# Designing a minibinder against LptC

The target is the LPS export ABC transporter periplasmic protein LptC from Candidatus Cloacimonadota.

Target sequence: MLSSCSADSLNQDTPVLEQGVADEHSEGVRMVEYRDERLDYIIEAKSMERFTDRRMMYGYQVTLTSYDKEGQVSSVIMADTTIVDDARNVVFANGNVSFKTKDGDIKTQKMFWDRNVDEIMVPTRLTLTRMGDVLRGENLRTNTKLSFAEMNTVTAEGYFDEEDFMDW

Starting binder sequence: MRLTPETLVFGYDEDGNPWMGLRHKDLSRAEFAALARYLMRFFMGEVDEEELERLLRQYDEQVAQ

The two are predicted to dock like this:
Amino acid sequence: MLSSCSADSLNQDTPVLEQGVADEHSEGVRMVEYRDERLDYIIEAKSMERFTDRRMMYGYQVTLTSYDKEGQVSSVIMADTTIVDDARNVVFANGNVSFKTKDGDIKTQKMFWDRNVDEIMVPTRLTLTRMGDVLRGENLRTNTKLSFAEMNTVTAEGYFDEEDFMDW
Amino acid sequence: MRLTPETLVFGYDEDGNPWMGLRHKDLSRAEFAALARYLMRFFMGEVDEEELERLLRQYDEQVAQ
Repeated sequence: MLSSCSADSLNQDTPVLEQGVADEHSEGVRMVEYRDERLDYIIEAKSMERFTDRRMMYGYQVTLTSYDKEGQVSSVIMADTTIVDDARNVVFANGNVSFKTKDGDIKTQKMFWDRNVDEIMVPTRLTLTRMGDVLRGENLRTNTKLSFAEMNTVTAEGYFDEEDFMDW
Repeated sequence: MRLTPETLVFGYDEDGNPWMGLRHKDLSRAEFAALARYLMRFFMGEVDEEELERLLRQYDEQVAQ
């Protein structure tokens, strides 16, 4: 940089600054949210960048722990990166995504969670496990309770006892 | 053991009854029944015999074509 846009003028010379600069950067983030005086969720991230003009937050090495009305952990999402779109109330998770609930676990590389309607979408390959049983597939749509599910290219892996094959 | 449906849909209707949609390829009737029971236990923890009968009727209708 011979133009000597010095450290004082870093914003002028850095392509990252031209692509949008976080107006807040935090490290070792722990954010606690309450609803009706009840713990709702906790977000923990190694680092987080906030873009207030777009109401967006980019988290790195993220753990999101959600709680039910009884104060028990209802779900845990872990990912290498997340994008929280506060305006739309959605979460994008990317990289080594783990979604764990009492009803089952999802492992994948990319996940979208619409928190307003509690809908989860996985546009890639995934593994869904519950009590030792395994389903693999792609293009999953479900919710945090696993009360509905749609997916394609499904493989059911597990124990099938002899009575399961009885076709009256 | 592995059984492979092409498409799975699971949910509950407006009355709270479980509903399952399975599209399969190259499964015998016995394999389809085993798969349906496995998936019901996976999602519901139990087998709903009425829904299983419905799925088997759908299988039989599909094969008859």

All structures and changes in binding described here are computed, and none has been confirmed by measurement.

## The binder's first strand

Is the target predicted to be held more firmly when the starting binder takes the mutations R2E and V9I? No, less firmly, so the starting design remains the incumbent, the best so far. The binder's R2 forms a salt bridge with target E157, whereas E2 puts a negative charge beside that same acid. Position 9 rests against target E150 with either side chain. Charge repulsion is the likely cost, though the two mutations are not tested separately.

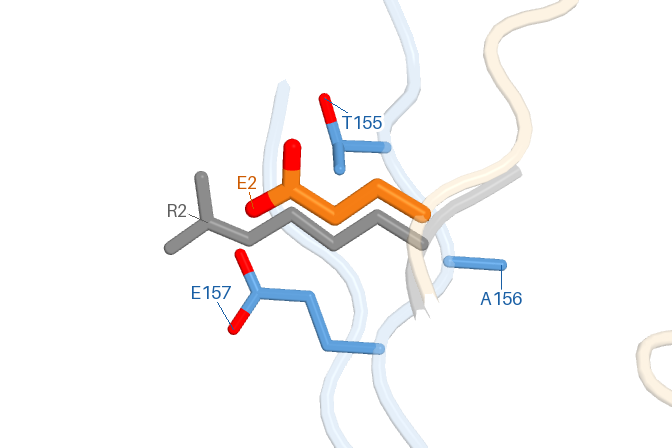
R2E beside target T155, A156 and E157, with the old side chain in gray, the new one in orange and target residues in blue. Here and below, any dashes link polar atoms that lie close in one sampled model; the text counts only contacts that most of the models share.

Do E6S and L8V weaken the modelled interaction? Yes, they weaken it. Locally, the variant gains: binder S6 adds a backbone hydrogen bond to target V154, and V8 leans on target M151 and V154. However, binder L3 and P5 lose their backbone bonds to target A156 and V154. Poorer pairing earlier in the strand may outweigh the new contacts.

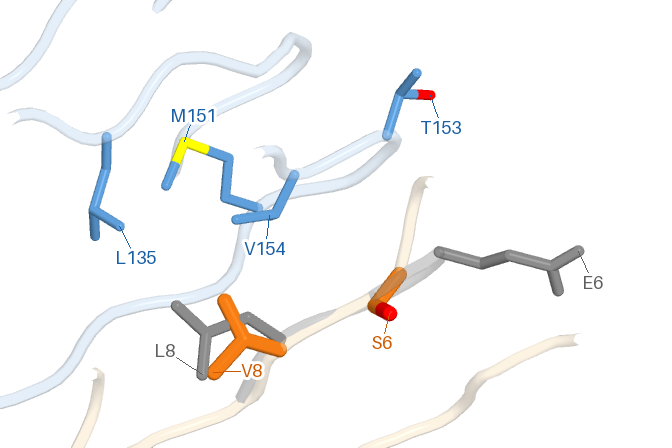
L8V and E6S with target L135, M151, T153 and V154.

What is the net effect on predicted binding of L8N with F10R? A large loss, with no reliable placement of the binder. In the incumbent, binder L8 and F10 make backbone hydrogen bonds to target M151 and A149, and F10 lies against target S147 and F148. Replacing both hydrophobic side chains with polar ones plausibly unsettles this stretch of paired strand.

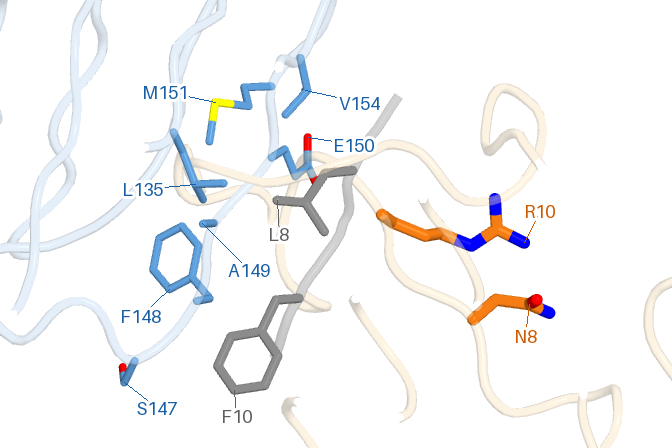
F10R and L8N, overlaid on the incumbent's pose, with target L135, S147 to M151 and V154.

Will the target be bound less tightly in the model after L8N and A30I? Yes, much less tightly, and again no dependable complex emerges. The binder's A30, in its first helix, sits against target F165, where isoleucine may be too bulky. Still, L8N is common to this variant and the previous one, which suggests that asparagine is poorly suited to the nonpolar surroundings of target M151 and V154.

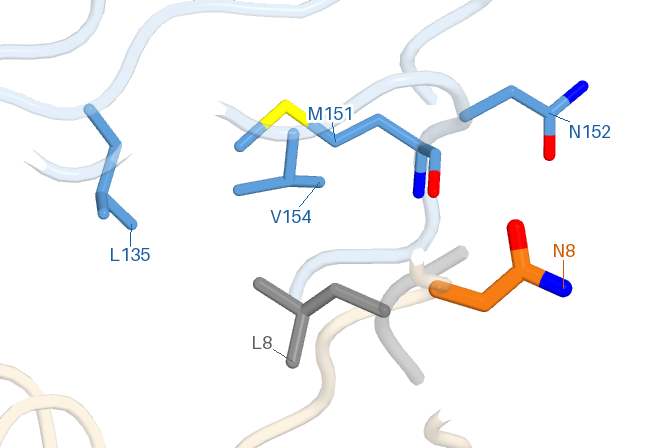
L8N with target L135, M151, N152 and V154.

## The binder's first helix and nearby contacts

What do R41L and F42M do to predicted affinity? They reduce it sharply, leaving the binding position uncertain. The incumbent's R41 forms a salt bridge with target D164, while its F42 spreads across target L128, T129, R130, D133 and L135. Flexible methionine may be a poor substitute for that broad, flat ring, but the simultaneous loss of the charge prevents a clean attribution.

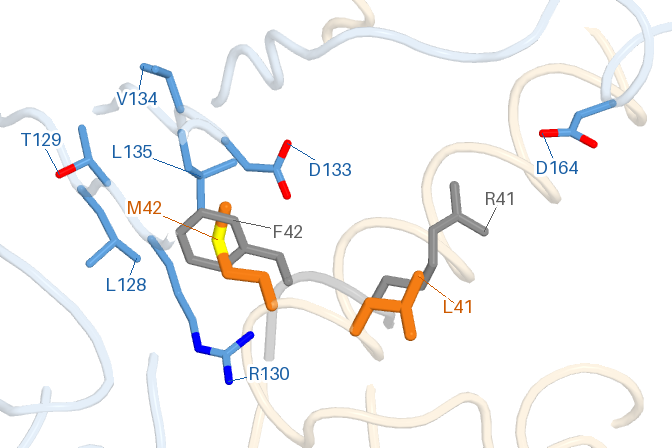
F42M and R41L with target L128 to R130, D133 to L135 and D164.

Do L3M and Y38M give a firmer predicted hold than the incumbent has? No, it is about as firm, and neither is kept. Binder M3 preserves the backbone bond to target A156 and the contact with F160, and also reaches F165. Binder M38 gives up tyrosine's hydrogen bonds to the backbone of target V134 and E157, but still touches D133, A156 and F160 and adds L135. Extra nonpolar contact may make up for the missing bonds.

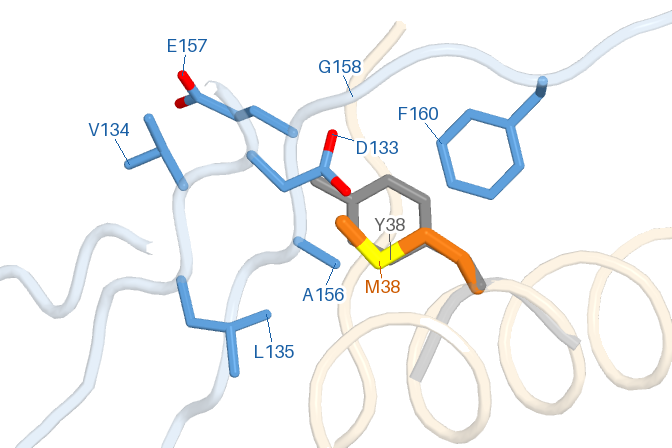
Y38M with target D133 to L135, A156 to G158 and F160.

Do W19V and A33M weaken the computed interaction? No, it tightens, and this variant becomes the incumbent with both mutations. Binder A33 only grazes target D164, whereas the longer M33 reaches M166, D167 and W168 at the end of the target chain. Binder E53 and L56 also come to rest on target W168. The added packing is a plausible explanation, although binder position 19, with no lasting target contact in either form, could contribute through the fold.

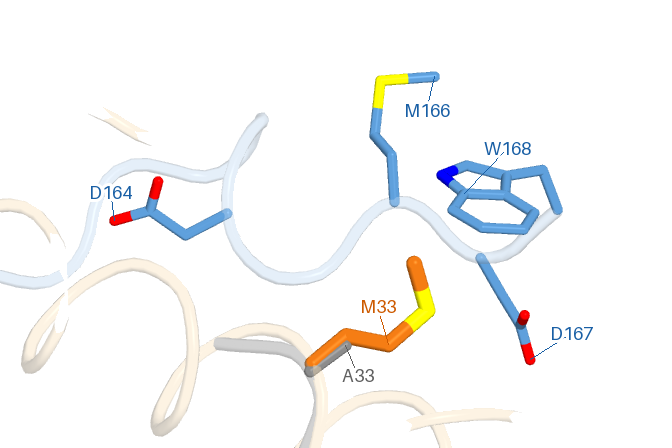
A33M with target D164, M166, D167 and W168.

How does predicted binding change overall with L3R and F42L? It falls steeply, and the model finds no convincing pose. Binder L3 normally lies on target F160, a nonpolar contact that a charged arginine would probably serve badly. Leucine at binder position 42 stays hydrophobic but offers less surface than phenylalanine to the patch around target L128 and L135. Either mutation could be responsible.

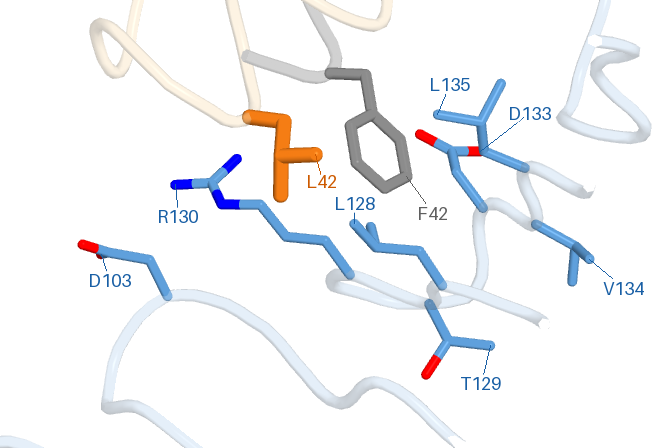
F42L with target D103, L128 to R130 and D133 to L135.

## Contacts along the strand and both helices

Is the target expected to be bound less tightly after E6K and L56Q? Yes, far less tightly. Binder position 6 loses its backbone bond to target T153 and merely brushes M151 and N152, and binder M1 loses its bond to target G158. In the second helix, Q56 no longer makes leucine's contact with target W168. The binder seems to loosen in two separate regions.

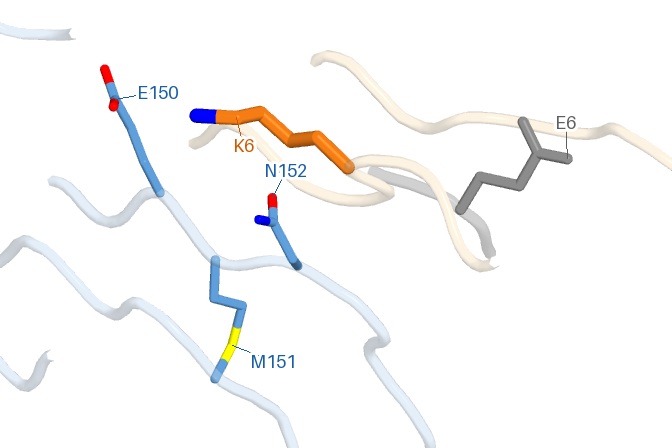
E6K near target E150, M151 and N152, with the incumbent overlaid on the variant's pose.

What happens to predicted affinity with R2M and R41K? It drops. Binder M2 still lies against target T155 and E157 but cannot form the salt bridge. Binder K41 retains the bridge to target D164, although binder R37 loses backbone-directed hydrogen bonds to target E163 and D164. Taken with R2E, this suggests that the positive charge at position 2 is useful.

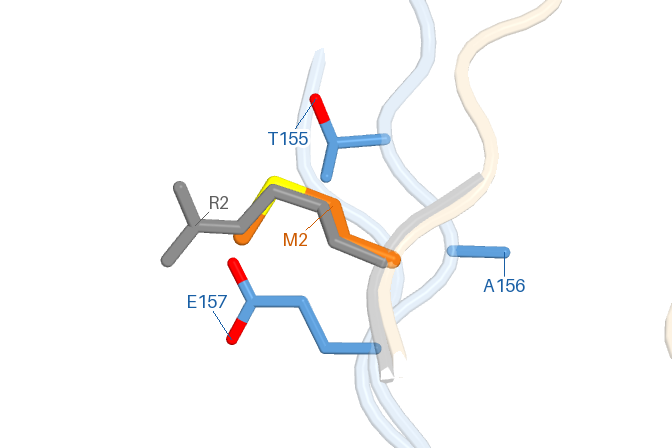
R2M with target T155, A156 and E157.

Would Y38E with F43Y hold the target more firmly in the model? No, far less firmly, with no trustworthy arrangement of the pair. The incumbent's Y38 contacts target A156, F160 and the acidic D133, an unpromising setting for glutamate. Its F43 nestles against target L128, L135 and A149, where an added hydroxyl may find neither room nor a partner. Both mutations bring polarity into largely hydrophobic packing.

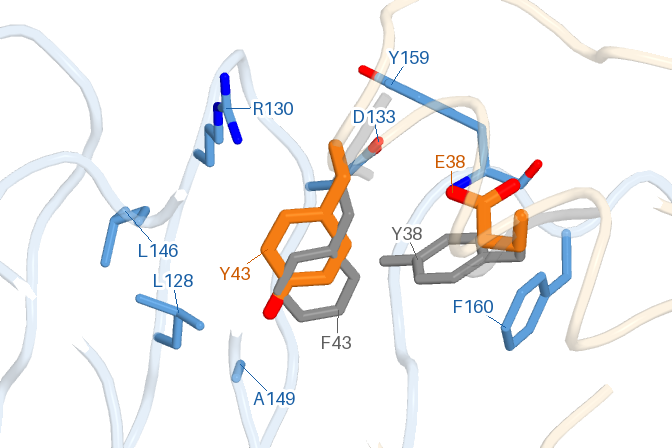
Y38E and F43Y with target L128, R130, D133, L146, A149, Y159 and F160.

Are F42P and F43T predicted to weaken the interaction? Yes, severely, and the binder cannot be placed with confidence. These two binder rings cover target L128 and L135, and both residues hydrogen-bond through their backbone to target R130. The replacements remove much of that covering surface, and proline may also distort the end of the helix.

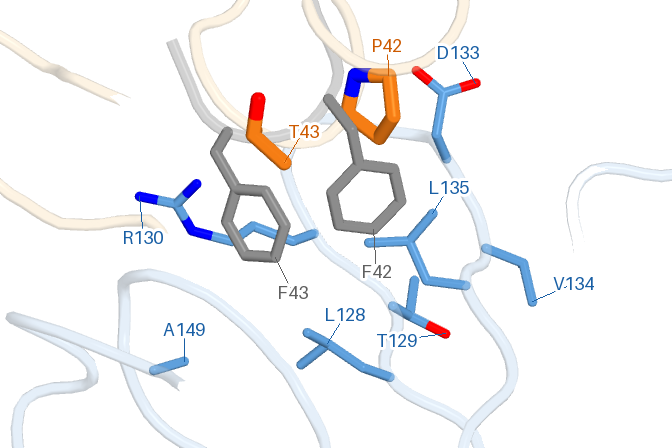
F42P and F43T with target L128 to R130, D133 to L135 and A149.

## The strand's opening residues and the helix contacts

What is the net computed effect of P5E and E6T? Essentially none, so the incumbent stays. Binder P5 touches target V154 and shares a backbone hydrogen bond with it, while E5 makes no persistent contact. Binder T6, however, bonds to the backbone of both target T153 and V154. The link to V154 thus moves along by one residue, which may account for the even result.

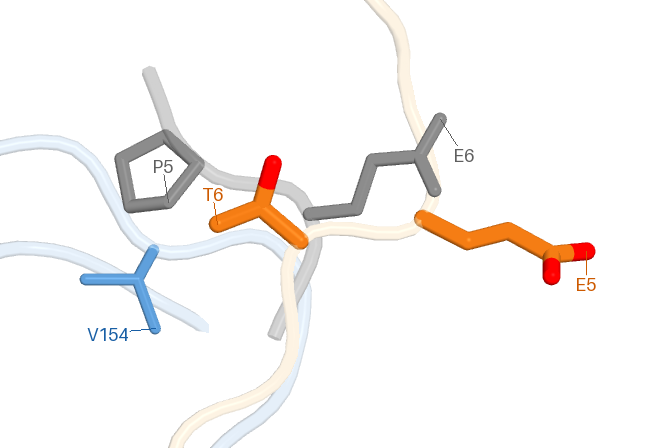
E6T and P5E with target V154.

Will M1A and E31S loosen the predicted grip on the target? No, it is about equally tight, and the mutations are not carried forward. Binder A1 keeps the backbone bond to target G158 and the contact with F160, losing the one with F165. Binder position 31 only skims target F165 before and after. A long side chain at position 1 appears dispensable.

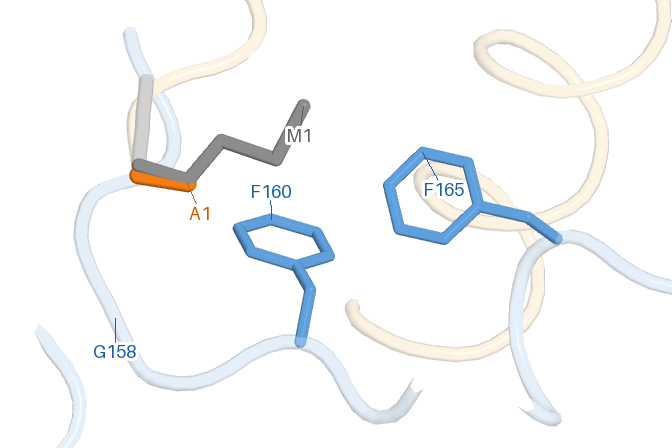
M1A with target G158, F160 and F165.

What do P5Y and L35I do to modelled affinity? They reduce it. Binder Y5 keeps both the backbone bond and the packing with target V154, while I35 meets target A156 and F160 more fully than leucine does. Binder T4 trades packing against target T155 for a hydrogen bond. These contacts do not explain the decline.

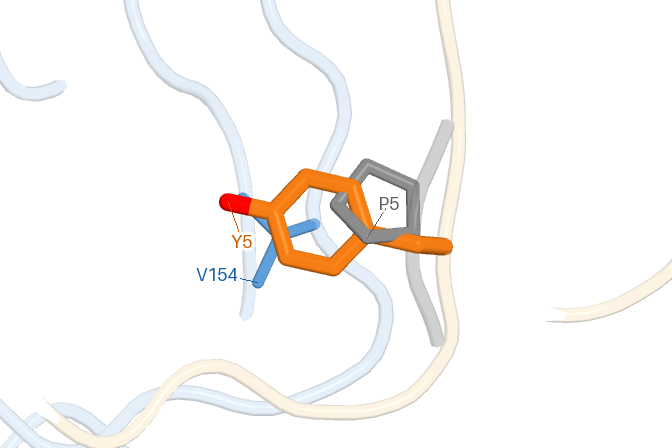
P5Y with target V154.

Do P5A and R41N leave the target more firmly bound in the prediction? Yes, much more firmly, and this variant becomes the incumbent. Binder A5 keeps the backbone bond to target V154, though it stops packing there. Nearby, binder T4 gains a hydrogen bond to target T155 and a contact with T153, and binder L8 now touches target V154.

Meanwhile, N41 gives up the salt bridge to target D164, and binder R29 loses its bridge to target D167, so neither seems essential. A small residue without proline's ring may let the strand settle better. Removing proline is not enough in the glutamate and tyrosine variants, though, and the gain cannot be assigned to either mutation alone.

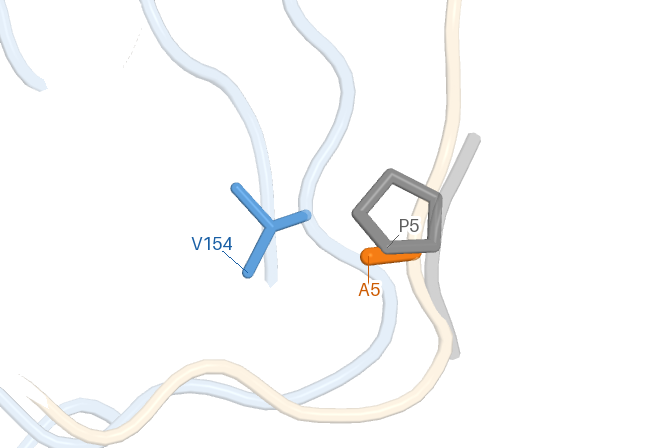
P5A with target V154.

## The helix surfaces and the strand

Do M44G and E53R weaken the predicted interaction? No, it is essentially unaffected, and the incumbent stands. Binder G44 loses only methionine's faint contact with target R130. Binder R53 lies against target W168, which E53 does not steadily touch, but binder F10 loses contact with target S147 and F148. The gains and losses may simply cancel.

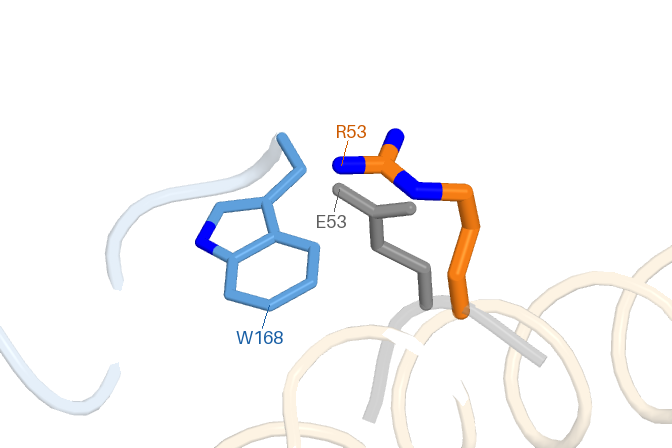
E53R with target W168.

On balance, what do E6N and F42K do to computed binding? They cause a large loss. Binder N6 preserves the backbone bond to target T153. Binder K42, however, touches only target D133, abandoning phenylalanine's contacts with L128, T129, R130 and L135, and binder Y38 loses its hydrogen bond to target V134. Position 42 is the likelier cause, since a nearby acid seems little compensation for the lost hydrophobic cover.

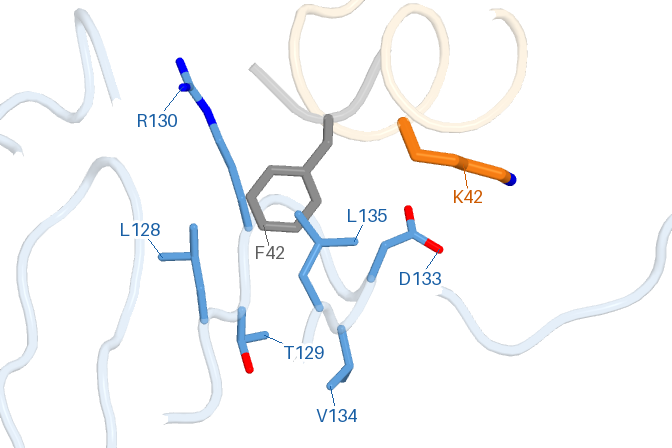
F42K with target L128 to R130 and D133 to L135.

## The whole interface

The best design overall carries P5A, W19V, A33M and R41N, and is predicted to bind far better than the starting design, with a confidently modelled interface.

Final binder sequence: MRLTAETLVFGYDEDGNPVMGLRHKDLSRAEFMALARYLMNFFMGEVDEEELERLLRQYDEQVAQ

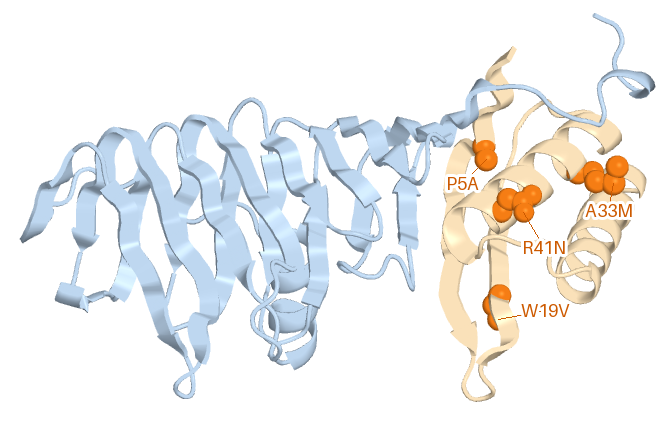
The final complex, with the target in pale blue, the binder in pale orange and side chains that differ from the start as orange spheres.

The predictions favor a binder strand that pairs along target A149 to G158, through backbone bonds from binder positions 1, 3, 5, 6, 8 and 10. They favor arginine at position 2, opposite target E157, and hydrophobic side chains at 3, 8 and 10. Alanine serves at position 5, where the bulky tyrosine accompanies a loss.

On the helix, the predictions favor phenylalanine at binder positions 42 and 43, over target L128 and L135. Every variant that replaces either fares far worse, although each carries two mutations. Position 38 suits a large, uncharged side chain, tyrosine or methionine. Contacts with target D164 to W168 look more negotiable: M33 arrives with a gain but has no steady contact in the final complex, and position 41 needs no charge.

The modelled results argue against an acid facing target E157, against polar or charged replacements at binder positions 3, 8, 10, 38, 42 and 43, and against changes that gain local contacts at the expense of the strand's backbone pairing.